Single-residue edits to a nanobody modelled against Neolewinella RimI

The starting design was a 116-residue nanobody (VHH) modelled on the ribosomal protein S18 acetylase RimI from Neolewinella. All structures and binding effects described here were computed, and none was measured. Residues are numbered sequentially along each chain, without an antibody numbering scheme.

Target sequence: MQIRTATSQDIVKTYKLYDDARSDLRRRNIFQWPDDYPSEQTVRTDIGRGELYVITDNDQIAGAICLNQRQDEQYKDINWLLDGSKVMVVHRLVVAPHLQGRGLAQKLMTFAEQLAADEGYTCIRLDAYTGHARTRQFYEQRGYRIRGEVFFPQREMPFWCFERNI

Starting binder sequence: EVQLVESGGGQVETGGSLRLSCQASGSVSEIRQMAWFRQRPGKEREFVATINIASGRTTYGSSVKGRFTISRDNAKSTVYLQMNSLKPEDTAVYYCYASLLGDGSWGQGTQVTVSS

Modelled complex:
Amino acid sequence: MQIRTATSQDIVKTYKLYDDARSDLRRRNIFQWPDDYPSEQTVRTDIGRGELYVITDNDQIAGAICLNQRQDEQYKDINWLLDGSKVMVVHRLVVAPHLQGRGLAQKLMTFAEQLAADEGYTCIRLDAYTGHARTRQFYEQRGYRIRGEVFFPQREMPFWCFERNI
Amino acid sequence: EVQLVESGGGQVETGGSLRLSCQASGSVSEIRQMAWFRQRPGKEREFVATINIASGRTTYGSSVKGRFTISRDNAKSTVYLQMNSLKPEDTAVYYCYASLLGDGSWGQGTQVTVSS
Repeated sequence: MQIRTATSQDIVKTYKLYDDARSDLRRRNIFQWPDDYPSEQTVRTDIGRGELYVITDNDQIAGAICLNQRQDEQYKDINWLLDGSKVMVVHRLVVAPHLQGRGLAQKLMTFAEQLAADEGYTCIRLDAYTGHARTRQFYEQRGYRIRGEVFFPQREMPFWCFERNI
Repeated sequence: EVQLVESGGGQVETGGSLRLSCQASGSVSEIRQMAWFRQRPGKEREFVATINIASGRTTYGSSVKGRFTISRDNAKSTVYLQMNSLKPEDTAVYYCYASLLGDGSWGQGTQVTVSS
């Protein structure tokens, strides 16, 4: 399996990955994403900015992660404790439902953390839906610490905000 | 542990006002943020307003901004939601939520009904 920057040729397969994952989460009563998010336009925008990375097996896209420096306005509500002089933000981490439990999300996060170190970031920030309890342990085991919660429209529960040193 | 008790719900005419209260008890010193959510009939629960307990910073959902005000009384471990210019679409069960670092507590909710 290889991790690479997504290109415009990946848009359709990557959107299908998000659509499949959103449907699977909804079947499990986990409503972290509303019906129109992530949209195909979200994927096109992430790819067009060079911010979307995919983990692939041959020509199949097994997972994706968006990495940038864009913090939601709600992050201003959080009392961040770590050096925030150059912050990487993780968005829209996803693994194909049928490939979950194989460490692919771990590989994508390791890639993000190494990229942050190589490019001189001081920390990583991210948020995770509190209605998906397994994600808390996932990030805490990687050394991320909860600093508070944020509240997004069209969601039934808040999101944990995490940070970790690089 | 934190327990939350909402009060102040009721019936009011369009254009009217109500003030909701949410009193916290238990480990109240551990609360970082308090929030209001609501669930309208047949709809998913949605965020309404939040306040950071230490700083007093507030944030609002777009449908209520300018009409609702969240505030706090730290001595009473209570937050309020002042709801003005009420509309029929504000009819909902309103839930108080307290965020502790890494955990959260929900109240049982209070009904607000806005009649035409």

The binder sat against a target strand and the loop following it. Binder residues Q33, A35, F37, F47, T50 and Y97 surrounded target F151, while Y97 and S99 hydrogen-bonded to target E149. In CDR2, N52 and R57 engaged target D77. In CDR3, L101 lay against target I146 and R147, and the G102 backbone hydrogen-bonded to target R136. Framework residues F37, E44 and R45 met target E156. Each step made one edit to the working design, the best obtained up to that point.

In the first step, the binder carrying S99T in CDR3 was predicted to bind worse than the starting design. Threonine kept the hydrogen bond to target E149 and added close contact with it. Elsewhere, binder D103 gained a salt bridge to target R136, but L101 lost touch with target I146. The extra methyl group may have displaced the loop.

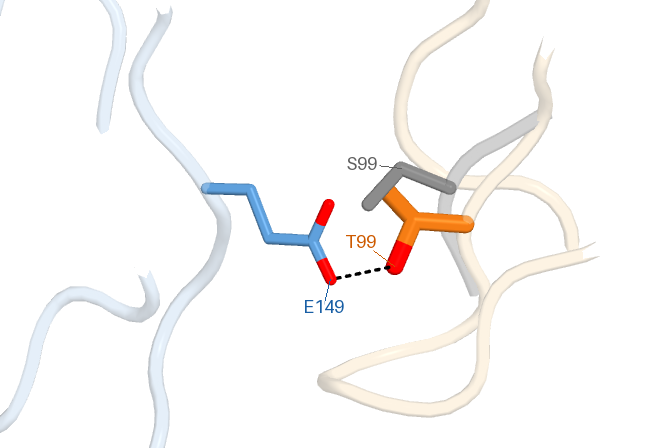
S99T is shown beside target E149, with the old side chain gray, the new one orange and target residues blue. Here and below, any dashes link polar atoms that lie close in one sampled model; only those that persist from model to model count as bonds in the text.

With S99H, binding was expected to be far poorer. Serine had hydrogen-bonded to target E149, whereas the histidine variant could not be placed reliably on the target. Together with the threonine result, this suggested little room for a larger side chain.

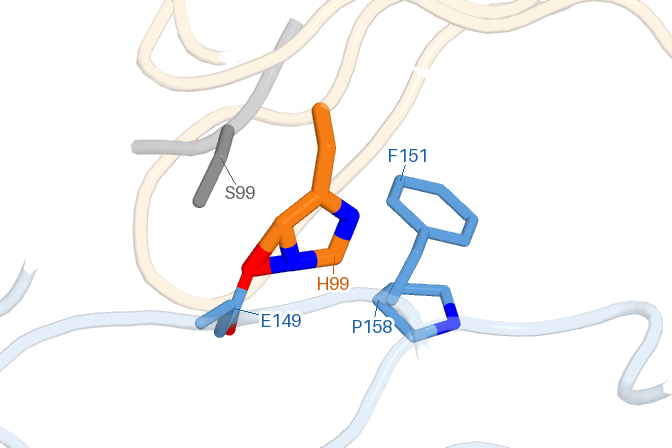
S99H is shown with target E149, F151 and P158.

For D103T in CDR3, the predicted effect on binding was favorable. Aspartate had only grazed target R136 and E149, and threonine grazed just E149. The gains lay elsewhere: binder Q33 met target D77, N52 added a hydrogen bond to D77, and R57 bonded to the target E73 backbone. Removing a negative charge near E149 may have helped, although the local contacts did not explain these distant changes. The edit entered the working design.

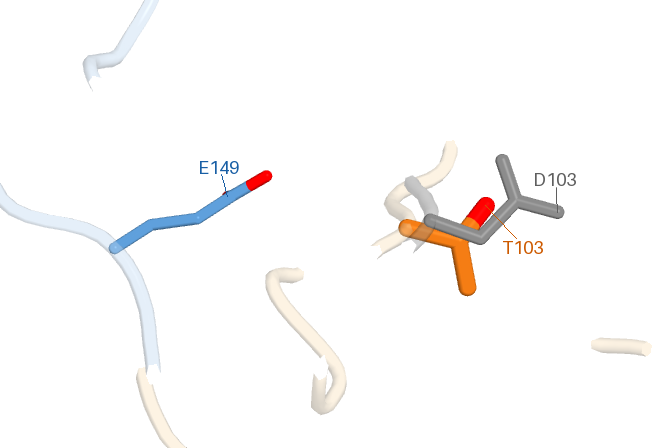
D103T is shown with target E149.

Relative to the new working design, L101G in CDR3 weakened the modelled association. Leucine's contacts with target I146 and R147 gave way to a backbone hydrogen bond with target G148. Binder G102 gained a bond to target W160 and R57 a salt bridge to target E73, but the contacts that had come with D103T disappeared. The new polar interactions apparently could not replace a nonpolar side chain against the strand.

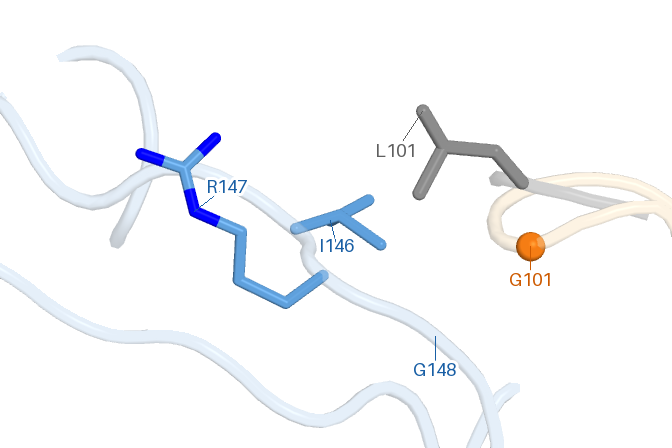
L101G is shown with target I146, R147 and G148.

The binder bearing L101V was expected to stick better than the working design. Valine retained leucine's contacts with target I146 and R147, and binder R57 gained contact with target K76. A shorter, branched side chain may have covered the same patch while holding the loop more firmly, though the contacts alone did not establish this. The edit was carried forward alongside D103T.

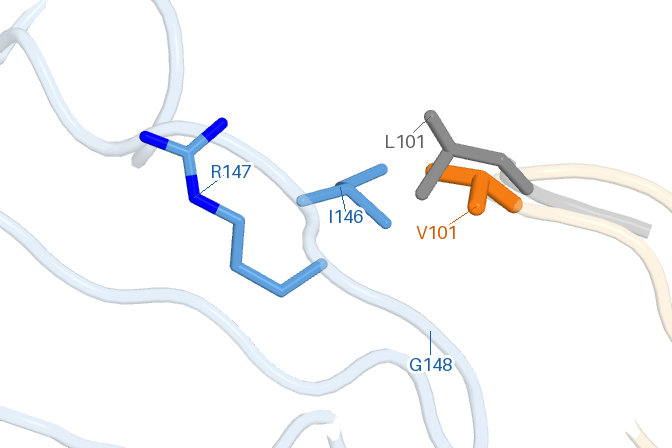
L101V is shown with target I146, R147 and G148.

The T50Y substitution in CDR2 greatly reduced predicted affinity. Threonine had rested against target F151; tyrosine kept that contact and also reached target D77, hydrogen-bonding to it. Binder N52 gained contact with D77, but Q33 lost it, and R57 lost its contact with target K76 and its bond to the E73 backbone. The large ring probably disturbed neighbors that already fitted well.

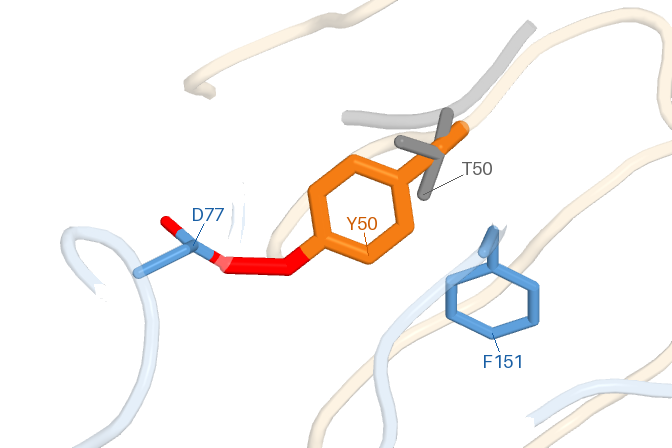
T50Y is shown with target D77 and F151.

With R32W in CDR1, the binder was predicted to bind far worse than the working design. Arginine had been at the fringe of target N79, while tryptophan lay against N79 and hydrogen-bonded to the target D77 backbone. Binder R57 lost contact with target K76. These changes did not account for so large a decline, although losing a positive charge near an acidic patch may have contributed.

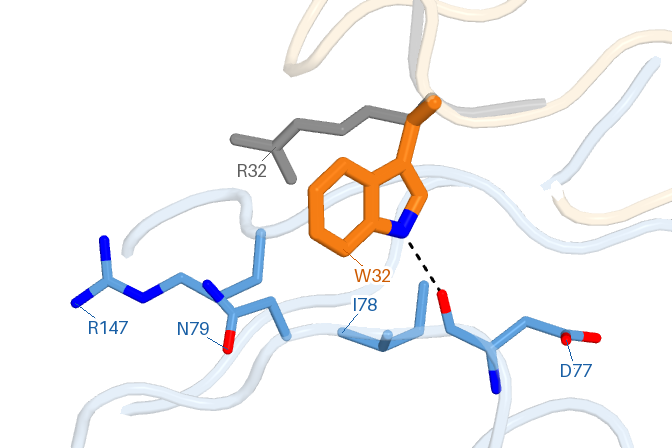
R32W is shown with target D77, I78, N79 and R147.

With S99E, binding was expected to be much poorer, and the modelling found no dependable placement for the variant. The edit replaced a hydroxyl that bonded to target E149 with a longer, negatively charged group. Repulsion was plausible, but added size was the feature shared by all the replacements tried here.

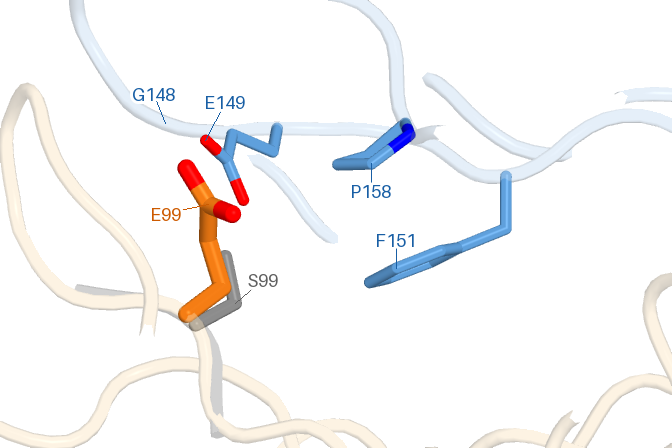
S99E, laid onto the earlier design's pose, is shown with target G148, E149, F151 and P158.

For G102M in CDR3, the predicted effect was about neutral, and the working design stayed unchanged. The backbone hydrogen bond to target R136 was exchanged for one to target W160, and methionine settled against target I146. Binder V101 gave up I146 and formed a backbone bond with target G148. The loop seemed to have traded one set of contacts for an equivalent one.

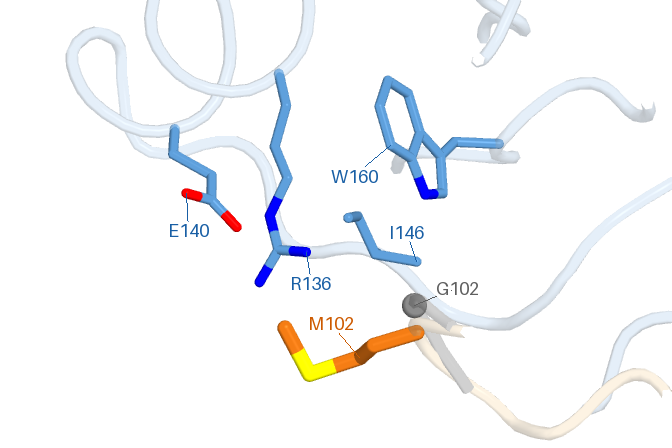
G102M is shown with target R136, E140, I146 and W160.

N52F, in CDR2, sharply weakened the modelled association. Asparagine had hydrogen-bonded to both the backbone and side chain of target D77, whereas phenylalanine could only lie against it. Binder Q33 also lost its contact with D77 and its bond to the target E149 backbone, and F47 lost target F152. A nonpolar ring was probably a poor partner for a carboxylate that the amide had satisfied.

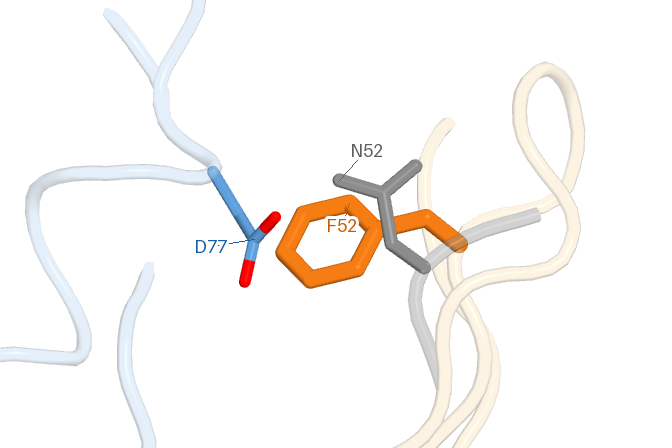
N52F is shown with target D77.

The binder bearing R57F, also in CDR2, was expected to stick far worse than the working design. Arginine had formed salt bridges with target E73 and D77, bonded to the E73 backbone and lain along K76 and D77. Phenylalanine kept only the contact with D77. Binder Q33 and N52 rearranged around D77, and Q33 lost its bond to the target E149 backbone. This acidic helix appeared to favor a long, positive side chain.

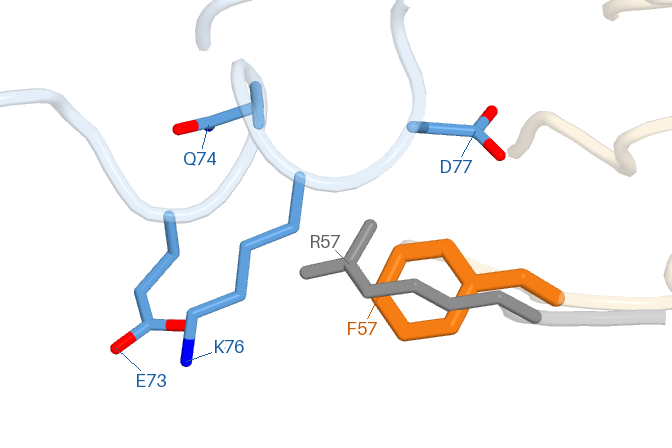
R57F is shown with target E73, Q74, K76 and D77.

The G102R substitution was roughly neutral for predicted affinity and was not adopted. The backbone bond to target R136 persisted, and arginine reached target I146 while bringing its positive charge close to R136. Binder V101 again exchanged I146 for a backbone bond to target G148. Any repulsion was apparently small or offset.

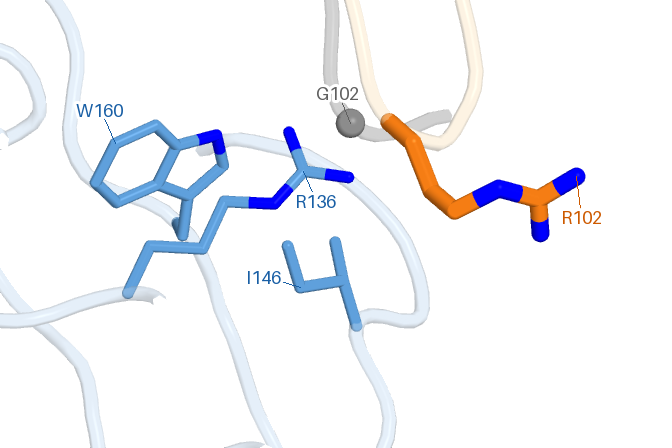
G102R is shown with target R136, I146 and W160.

The G102E variant was predicted to bind about as well as the working design, which was retained. In place of glycine's backbone bond, glutamate formed a salt bridge with target R136, though it also approached the like charge of target E140. Its backbone bonded to target W160, and it took over the I146 contact from binder V101. Similar outcomes for nonpolar, positive and negative side chains suggested a tolerant position.

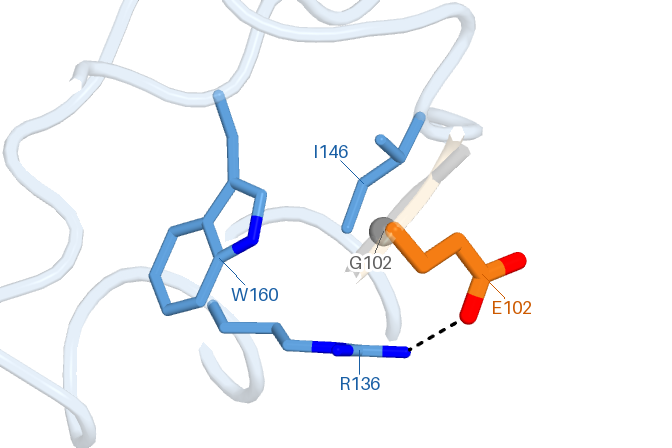
G102E is shown with target R136, I146 and W160.

With A35F in CDR1, binding was expected to be far poorer. Both side chains touched target F151, but with phenylalanine present, binder Q33 lost F151 and its bond to the target E149 backbone, and F37 lost target E156. Alanine's small size probably left the space that the target's ring needed.

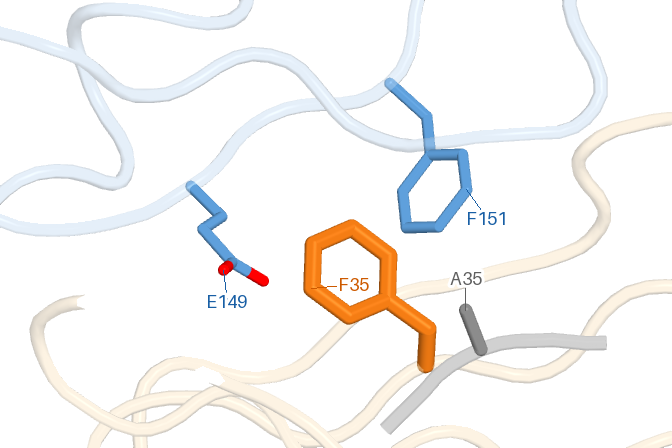
A35F is shown with target E149 and F151.

For L100Q in CDR3, the predicted effect was close to neutral, and leucine was kept. Each residue made only marginal contact with target E149, and no other contacts changed. The side chain seemed to contribute little to the interface.

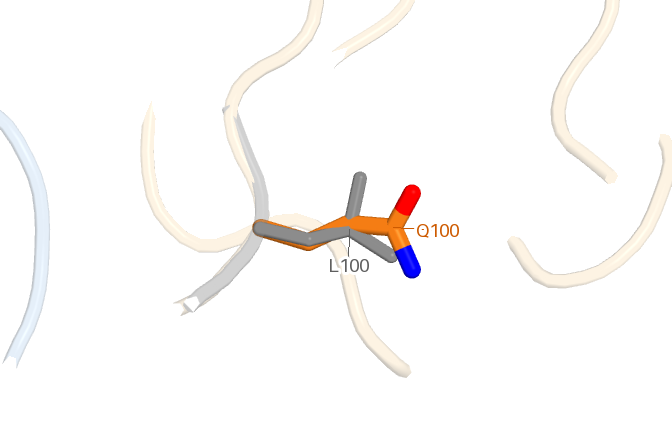
L100Q is shown with no target residue near enough to be drawn.

Y97H, in CDR3, greatly weakened the modelled association. Histidine preserved the hydrogen bond to target E149 and the contacts with F151 and P158, but no longer lay against E149, a contact that binder S99 picked up. The decline was larger than this change suggested. Tyrosine's longer reach and broader ring may have filled the site more completely.

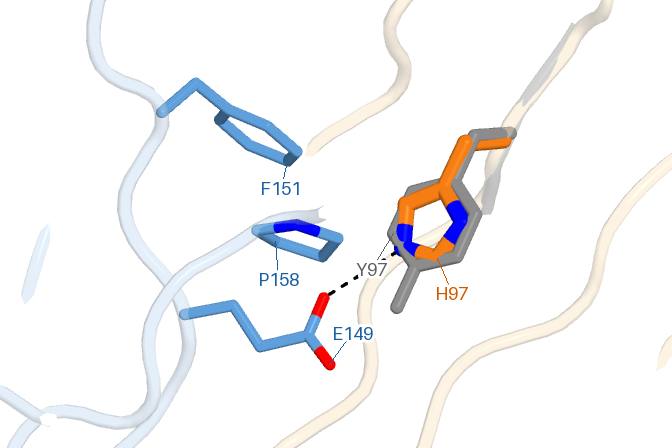
Y97H is shown with target E149, F151 and P158.

The binder bearing Y97D was expected to stick far worse than the working design, and its position on the target was uncertain. The edit removed the ring that had met target E149, F151 and P158, and replaced a hydrogen-bond donor with a negative charge. As with histidine, a smaller side chain probably left the site underfilled, and repulsion from E149 may have added to the cost.

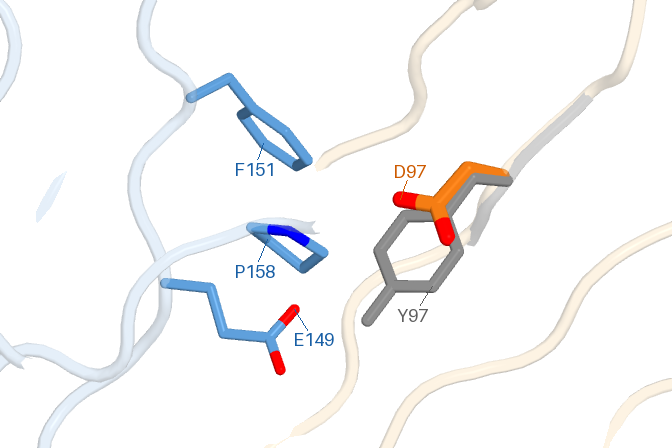
Y97D, laid onto the earlier design's pose, is shown with target E149, F151 and P158.

The best design overall carried L101V and D103T. It was predicted to bind far better than the starting design, with a confidently modelled interface.

Final binder sequence: EVQLVESGGGQVETGGSLRLSCQASGSVSEIRQMAWFRQRPGKEREFVATINIASGRTTYGSSVKGRFTISRDNAKSTVYLQMNSLKPEDTAVYYCYASLVGTGSWGQGTQVTVSS

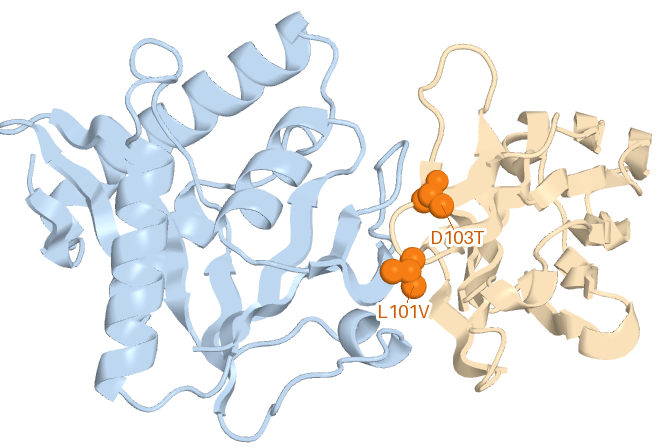
The final complex is shown with the target pale blue, the binder pale orange and the side chains changed by L101V and D103T as orange spheres.

The predictions favored a close fit around target F151 and E149, with tyrosine at binder position 97 and small residues at A35, T50 and S99. Binder Q33, F37, F47 and R45 also supported the modelled interface but were never varied. At the target helix bearing E73 and D77, the predictions favored the hydrogen-bonding amide of N52 and the positive charge of R57. In CDR3, they favored a compact nonpolar residue at 101, against target I146 and R147, and threonine over aspartate at 103, while positions 100 and 102 tolerated the edits tried. The changes to avoid were bulky aromatic rings at 32, 35, 50, 52 and 57, larger residues at 99, smaller residues at 97 and loss of the side chain at 101.